Fitting a nanobody to a phage tail assembly protein

The surface this nanobody covers on its target, a phage tail assembly protein from Gammaproteobacteria, is mostly helical, with smaller contributions from loops and a strand. Aromatic side chains lie among charged and polar ones.

The target sequence, which may be one domain of the protein: MTQATQDTSEPTLPKWLKLVDESVTVTLKYPTLISGVLTDSLTMRAPSLKDWRASKIAGNGDYEKQELSLFGSLTGLSEVELLTLKFKDYQRLTAGYFRLVEEDDV

The starting nanobody, 123 residues long: EVQLLESGGGEVQPGGSLRLSCAASGFSIDDYIMSWYRQAPGKQREWVSTIVYGGFTFYAESVKGRFTISRDNAKNTLYLQMSSLRAEDTAVYYCARSSFAVGYFDPKTIDVWGQGTLVTVKP

Here is the predicted structure of the unmutated complex.
């Protein structure tokens, strides 16, 4: 289990990713206007089974739709707001997602 | 044109090592979730390892501790360093690209496959 916010001796997370409790905070490379607010970080909570099931229904066999629904629920963003992110920042979110759902034993 | 081209397969003795390479063209591997899959004769294609943006790596339990996935963004090339090879590692190994994290271990999430490179671990 990774614990790293302020100590460089912990297992390495990228500087743009912080794990706090059961959430990740992702610093955006490109601050982005989201609903008129200049946003430079996003927080994603760990998914529950309920979150996963709802996303599977919304996706209806389409992994892209499923992921956008899931990430929207986990970040509090709409799909339109997620699509406003620069691609590099979306990929920072996917890294955060992996950190929340995969074991840290690689 | 988007392409993945594997190389480095071959015959090796048990306990041996090989390094597979996957040269990507038409896109930057830095921008995608990149994986290795393998398919043994008569079996379904199975997930081996994934590397994601930010450098996090994940491995199937059967290869953990023996295989290492890595990439060289300057060469746009994905690698799989295999060591302590066993007979059950005999398979065609495929390089794979995905844009999405959900279902990354499911071959149905892959939008680009390489042609594969054969690894044979001899008795």
């Amino acid at each position: 289990m990774t614990q790293a916010t302020q100590d460089t001796s912990e297992p390495t997370l990228p500087k743009w990713l912080k794990l706090v409790d059961e959430s990740v905070t992702v610093t955006l490379k490109y601050p982005t206007l989201i609903s008129g607010v200049l946003t430079d970080s996003l927080t994603m909570r760990a998914p529950s089974l309920k979150d996963w099931r709802a996303s599977k229904i919304a996706g209806n066999g389409d992994y892209e739709k499923q992921e956008l629904s899931l990430f929207g629920s986990l970040t509090g963003l709409s799909e339109v707001e997620l699509l406003t992110l620069k691609f590099k920042d979306y990929q920072r979110l996917t890294a955060g997602y992996f950190r929340l759902v995969e074991e840290d034993d690689v | 044109e988007v392409q993945l081209l594997e190389s480095g397969g071959g015959e090796v003795q048990p306990g041996g090592s090989l390094r597979l390479s996957c040269a990507a063209s038409g896109f930057s591997i830095d921008d995608y979730i990149m994986s290795w899959y393998r398919q043994a004769p008569g079996k379904q294609r199975e997930w081996v390892s994934t590397i994601v943006y930010g450098g996090f790596t994940f491995y199937a339990e059967s290869v953990k501790g023996r295989f290492t996935i890595s990439r060289d963004n300057a060469k746009n090339t994905l690698y799989l360093q295999m060591s302590s090879l066993r007979a059950e590692d005999t398979a065609v190994y495929y390089c794979a690209r995905s844009s999405f994290a959900v279902g990354y271990f499911d071959p149905k999430t892959i939008d680009v496959w390489g042609q594969g490179t054969l690894v044979t671990v001899k008795p």

All structures and binding outcomes here come from computation, and none has been measured. Numbering runs sequentially along each chain and follows no antibody scheme. Substitutions are always in the nanobody, whose binding loops are CDR1, CDR2 and CDR3. Each variant is built from the parent, the best design so far, and ranked against it.

In CDR1, Asp31 rests against the target's Phe87, forms a salt bridge with its Lys88 and makes a backbone hydrogen bond to its Gln91. Does binding get worse or better with D31Y? Most likely neither, by prediction, so Asp31 stays. Tyr31 touches only the target's Lys88, where an aromatic ring against the lysine may offset the lost interactions.

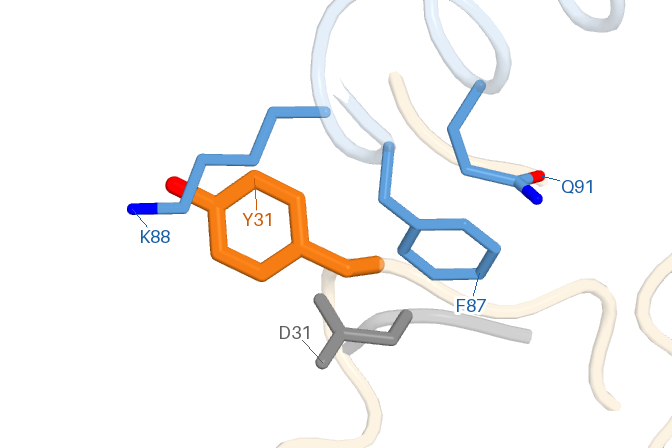
D31Y is shown with the old side chain in gray, the new one in orange, and the target's Phe87, Lys88 and Gln91 in blue. The close-ups each come from a single predicted structure, whose polar contacts are dashed; the text goes by what most predictions agree on, which may be fewer bonds.

Thr109 in CDR3 lies against the target's Tyr63. Should T109N be avoided? Not necessarily: it is predicted to be neutral, and the parent stands. Asn109 reaches the same ring, which suggests that this contact does not depend on threonine's branched shape.

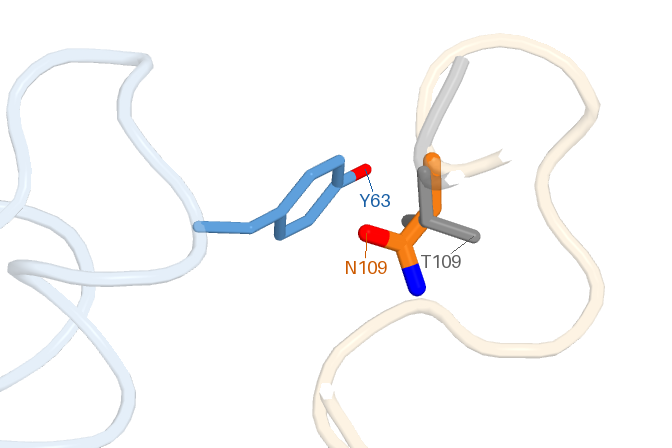
T109N is shown with the target's Tyr63.

Tyr32 in CDR1 only grazes the target's Gln91. Which way does binding move with Y32D? The prediction shows no real movement, and Tyr32 remains. Asp32 is just as marginal a neighbor, which may be why so different a side chain is tolerated. Elsewhere, the nanobody's Phe100 picks up the target's Tyr63, while its Asp31 loses the target's Phe87.

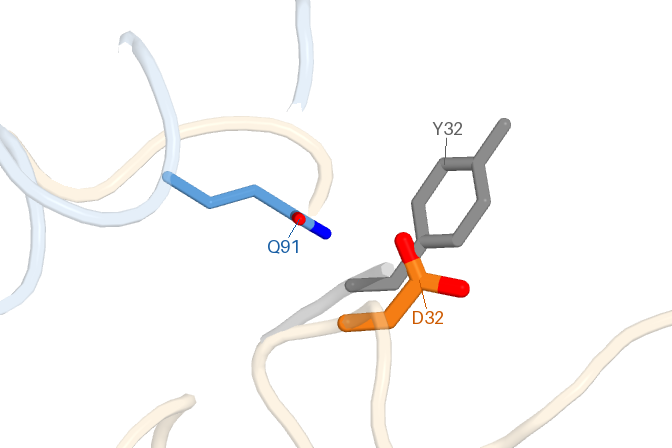
Y32D is shown with the target's Gln91.

Tyr104 in CDR3 touches the target's Phe98 and Glu102 and hydrogen bonds to the glutamate. Is binding worse or better with Y104L? Worse, the prediction says, so tyrosine stays. Leu104 keeps the contact with Phe98 but loses Glu102, although the nanobody's Phe105 now meets the target's Val106. Leucine has no hydroxyl to offer a carboxylate, a likely reason for the decline.

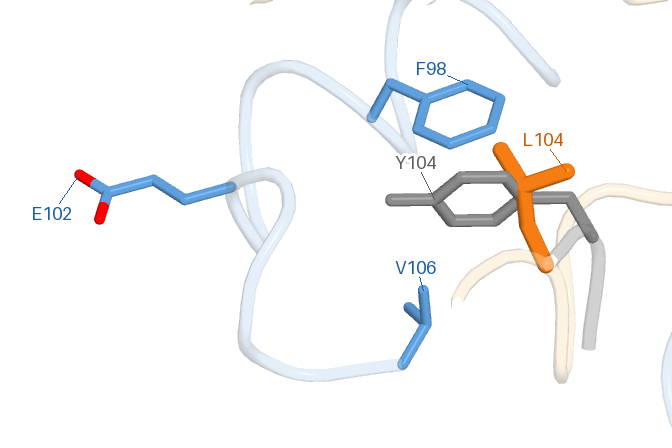
Y104L is shown with the target's Phe98, Glu102 and Val106.

Thr57 in CDR2 has no lasting contact with the target. Is T57I one to avoid? Not necessarily, since predicted binding is about level, and the parent is kept. Ile57 finds no regular partner either, so its greasier surface probably goes unused. The nanobody's Val102 loses touch with the target's Tyr97 at no evident cost.

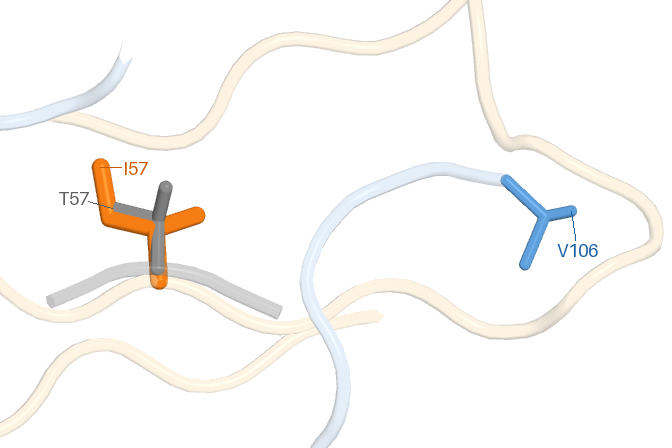
T57I is shown with the target's Val106.

In CDR3, Ser99 makes no consistent contact, while Thr109 leans on the target's Tyr63. In which direction does S99T/T109A take binding? Upward: predicted binding improves, and this variant becomes the parent. Thr99 reaches the target's Phe87, and Ala109 still meets Tyr63. The nanobody's Tyr32 and Phe100 also gain contacts, with the target's Phe87 and Tyr90 respectively. Threonine's extra methyl group may help the loops settle around Phe87, or the smaller alanine may let them sit closer. The substitutions arrive together, so neither can take the credit alone.

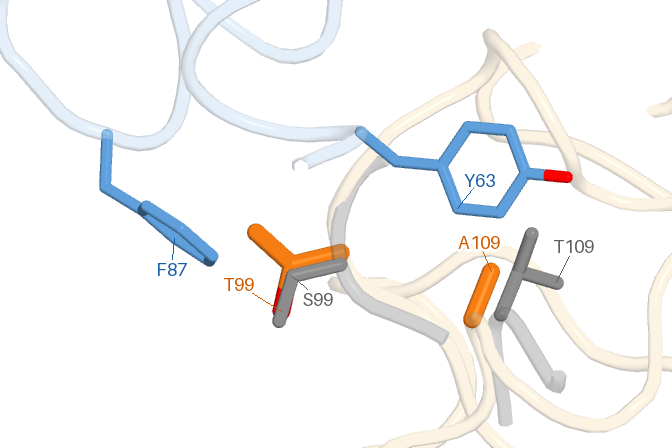
S99T/T109A is shown with the target's Tyr63 and Phe87.

Phe100 in CDR3 now sits against the target's Glu64, Glu67 and Tyr90, and the nanobody's Ala109 against the target's Tyr63. Does F100Y/A109V make binding worse or better? Worse is the computed answer, and the pair is dropped. Those contacts all survive, and Tyr100 adds a hydrogen bond to Glu64, so the contacts do not explain the result. Either enlarged side chain could be responsible.

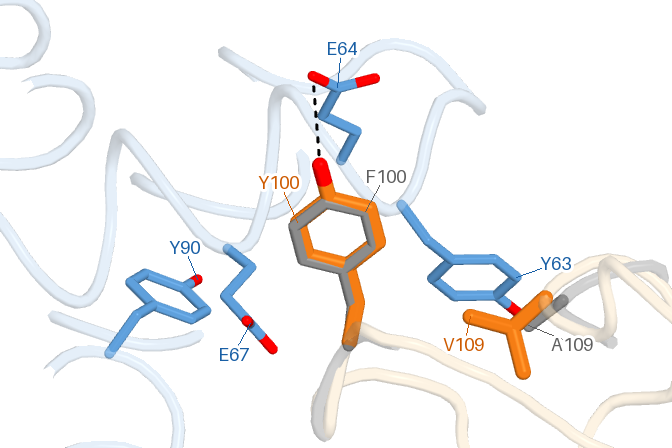
F100Y/A109V is shown with the target's Tyr63, Glu64, Glu67 and Tyr90.

Ile33 in CDR1 makes a hydrophobic contact with the target's Phe98. Should I33Y be avoided? Yes, predicted binding drops sharply, and Ile33 stays. Tyr33 keeps Phe98 and both touches and hydrogen bonds to the target's Thr94. However, the nanobody's Tyr32 and Thr99 come away from the target's Phe87, and its Phe100 from the target's Tyr90. The large ring may prop open a spot better suited to a compact, nonpolar side chain.

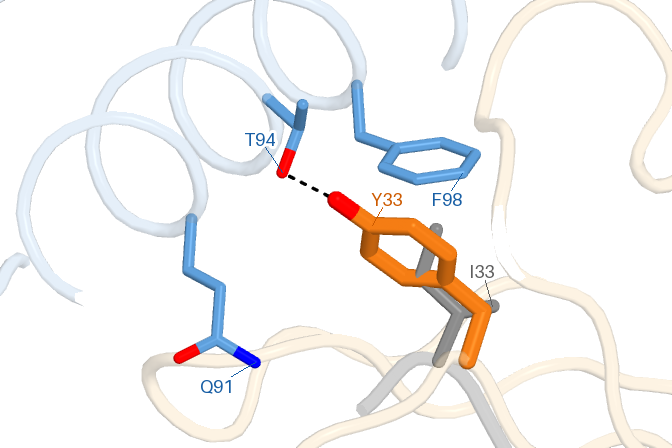
I33Y is shown with the target's Gln91, Thr94 and Phe98.

Thr57 in CDR2 still lacks a steady partner in the parent carrying S99T/T109A. Which way does T57I move binding in this setting? Neither way, by prediction, and it is not adopted. Ile57 again stays out of the interface, the likely reason it matters so little. The nanobody's neighboring Phe56 lets go of the target's Pro14.

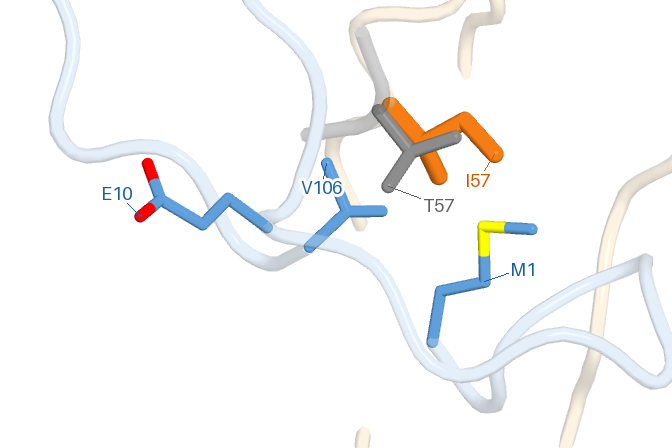
T57I is shown with the target's Met1, Glu10 and Val106.

Asp30 in CDR1 just brushes the target's Lys88. Will binding be worse or better with D30N? Neither is expected, so the parent carries on. Asn30 has a similar shape without the charge and holds no stable contact. The aspartate's encounter with the lysine seems too fleeting in this parent to be missed.

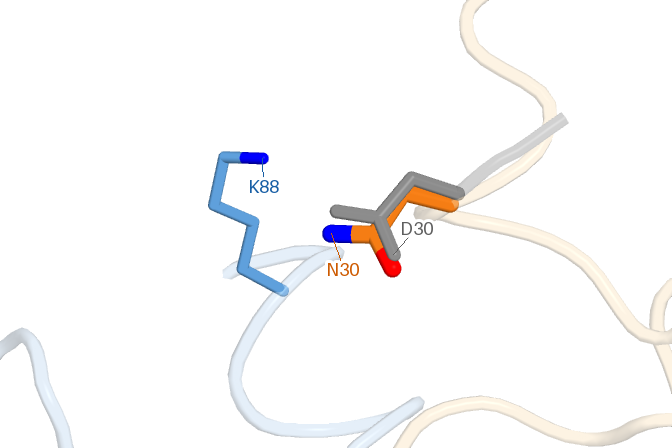
D30N is shown with the target's Lys88.

Asp106 in CDR3 lies against the target's Tyr63 and hydrogen bonds to it. Is there reason to avoid D106V? Yes, modelled binding falls, and aspartate is retained. The new valine touches Tyr63, but its side chain cannot hydrogen bond. The nanobody's Thr99, Phe100 and Tyr104 also lose their packing against the target's Phe87, Tyr90 and Glu102, respectively. This suggests that Asp106 helps position much of the loop.

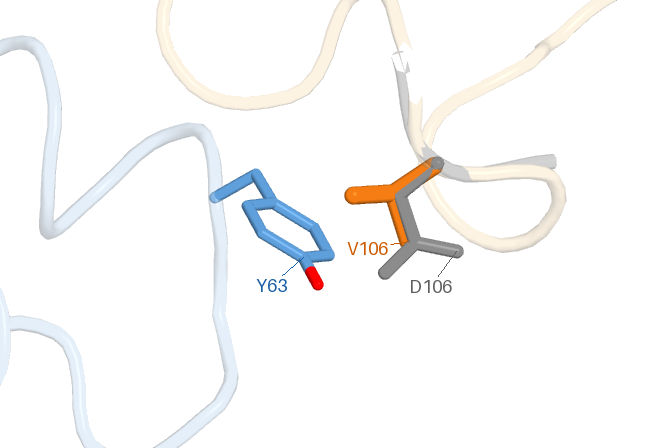
D106V is shown with the target's Tyr63.

Within CDR3, Phe100 contacts the target's Glu64, Glu67 and Tyr90, while Gly103 skims the target's Tyr63. What direction does binding take with F100N/G103M? It is predicted to stay about level, and the parent is unchanged. The nanobody does shift on the target: Asn100 hydrogen bonds to the backbone of Tyr63, and the nanobody's Asn100, Met103 and Lys108 all gather against that residue.

The nanobody's Ala101 also trades the target's Tyr97 for Thr94, and its Val102 gains the target's Leu70, while its Phe56 and Thr99 lose the target's Pro14 and Phe87. Gains and losses plausibly cancel, though the effect of either substitution alone is unknown.

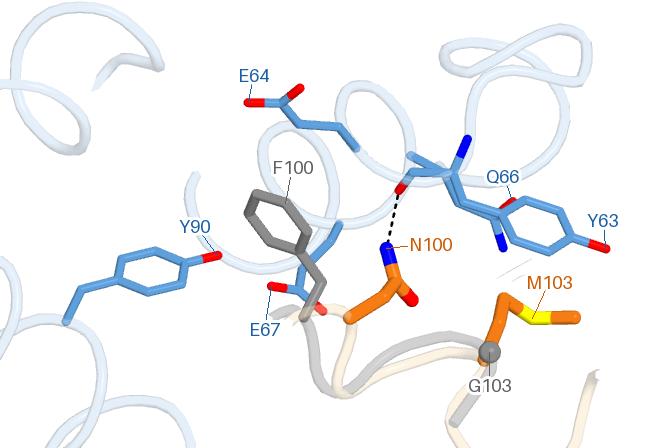
F100N/G103M is shown with the target's Tyr63, Glu64, Gln66, Glu67 and Tyr90.

Ala101 in CDR3 touches the target's Tyr97 and Phe98 and makes a backbone hydrogen bond to its Glu67. Does A101K leave binding worse or better? Far worse, according to the prediction, so alanine stays. Lys101 keeps these contacts and adds a salt bridge with the target's Glu102, so the contacts alone give no explanation. Fitting a long, charged side chain beside aromatic rings may cost more in crowding and lost hydration than the salt bridge repays.

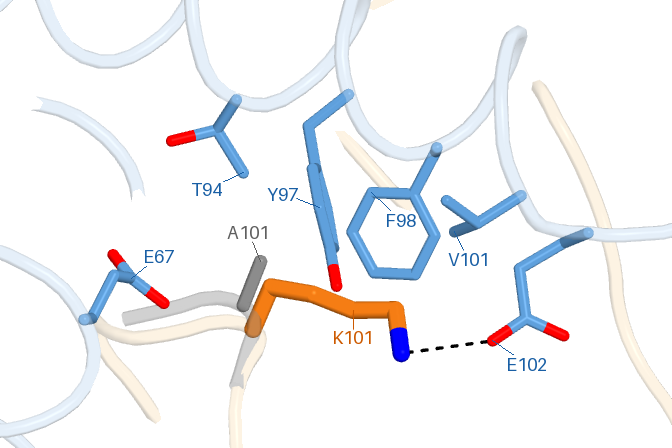
A101K is shown with the target's Glu67, Thr94, Tyr97, Phe98, Val101 and Glu102.

Tyr53 in CDR2 contacts the target's Trp16, Lys88, Gln91 and Arg92. Should Y53P be avoided? No, it boosts predicted binding and joins S99T/T109A in the new parent. Pro53 touches only Gln91, and the nanobody's Phe56 loses the target's Pro14, so added contact cannot account for the gain. Proline restricts the backbone and may hold CDR2 in a suitable shape, or removing the ring may relieve strain.

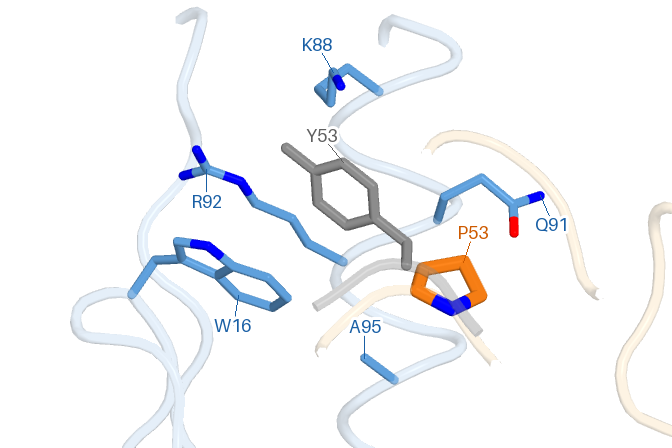
Y53P is shown with the target's Trp16, Lys88, Gln91, Arg92 and Ala95.

Phe105 in CDR3 has no persistent partner on the target. Which way does binding go with F105R? Upward: computed binding improves, and the substitution is carried forward. Arg105 makes no steady contact either, although the nanobody's Asp31 gains one with the target's Phe87. The cause is unclear. Arginine may suit a water-facing position better, or be drawn from a distance to the target's acidic residues.

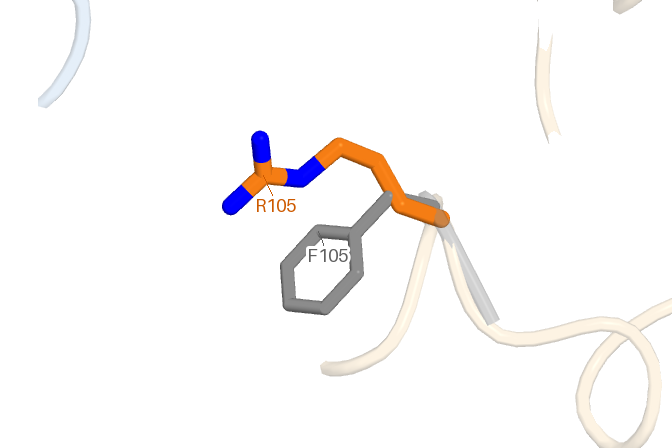
F105R is shown with no target residue near enough to draw.

In this parent, Ile33 in CDR1 rests on the target's Thr94 and Phe98. Is binding worse or better with I33E? It is predicted to be worse, and isoleucine is kept. Glu33 holds Phe98 but loses Thr94. The nanobody's Asp31 also loses the target's Phe87, while its Val102 gains the target's Tyr97. A carboxylate is probably a poor match for this patch, which fits with I33Y in pointing to a preference for a nonpolar side chain of moderate size.

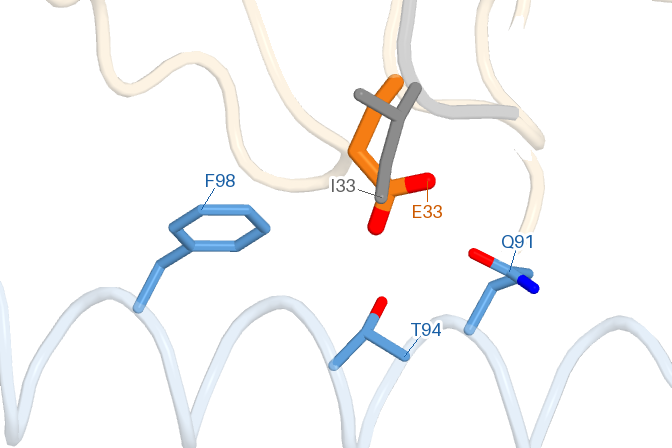
I33E is shown with the target's Gln91, Thr94 and Phe98.

Val52 in CDR2 also touches the target's Phe98. Is V52N a substitution to avoid? Not necessarily: it is modelled as neutral, and valine stays. Asn52 preserves the contact, perhaps because it is similar in size. Elsewhere, the nanobody's Val102 gains the target's Tyr97, its Ile33 loses the target's Thr94, and its Asp30 loses a salt bridge that this parent makes with the target's Lys88.

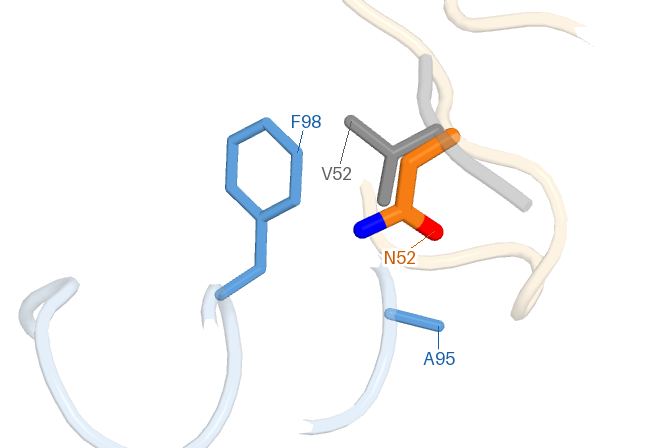
V52N is shown with the target's Ala95 and Phe98.

The best design overall carries Y53P/S99T/F105R/T109A. Its predicted binding is far better than that of the starting nanobody, and its interface is modelled with confidence.

Its sequence: EVQLLESGGGEVQPGGSLRLSCAASGFSIDDYIMSWYRQAPGKQREWVSTIVPGGFTFYAESVKGRFTISRDNAKNTLYLQMSSLRAEDTAVYYCARSTFAVGYRDPKAIDVWGQGTLVTVKP

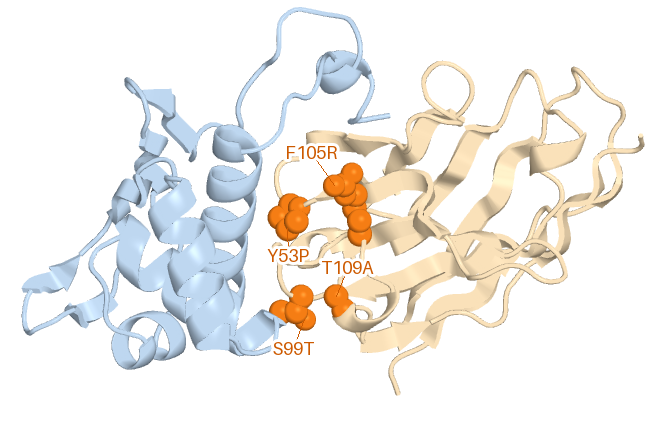
The final complex is shown with the target in pale blue, the nanobody in pale orange, and the side chains that differ from the start as orange spheres.

Against this target, the predictions favor a binder that covers aromatic residues closely without crowding them. The target's Phe98 is surrounded by the nanobody's Ile33, Val52, Phe58, Ala101 and Tyr104. Here the preference is for a mid-sized nonpolar residue at 33, a small one at 101, and a tyrosine at 104 that can hydrogen bond to the target's Glu102. Position 52 accepts asparagine as well as valine.

Around the target's Tyr63 and Glu67, the favored design keeps a hydrogen-bonding aspartate at nanobody position 106 and backbone hydrogen bonds from its Ala101 and Val102. Its Val102, Phe56 and Phe58 supply broad hydrophobic contact, though no variant tests them. Near the target's Phe87, the predictions favor the nanobody's Thr99, as a pair with Ala109 over by the target's Tyr63. They also favor proline at 53 and arginine at 105, while nanobody positions 30, 31, 32 and 57 tolerate the substitutions tried.

The predictions argue most strongly against tyrosine at 33 and lysine at 101, and also against glutamate at 33, leucine at 104, valine at 106 and the F100Y/A109V pair. Several of these add a hydrogen bond or salt bridge, so on this surface a new polar contact appears to matter less than a side chain that fits.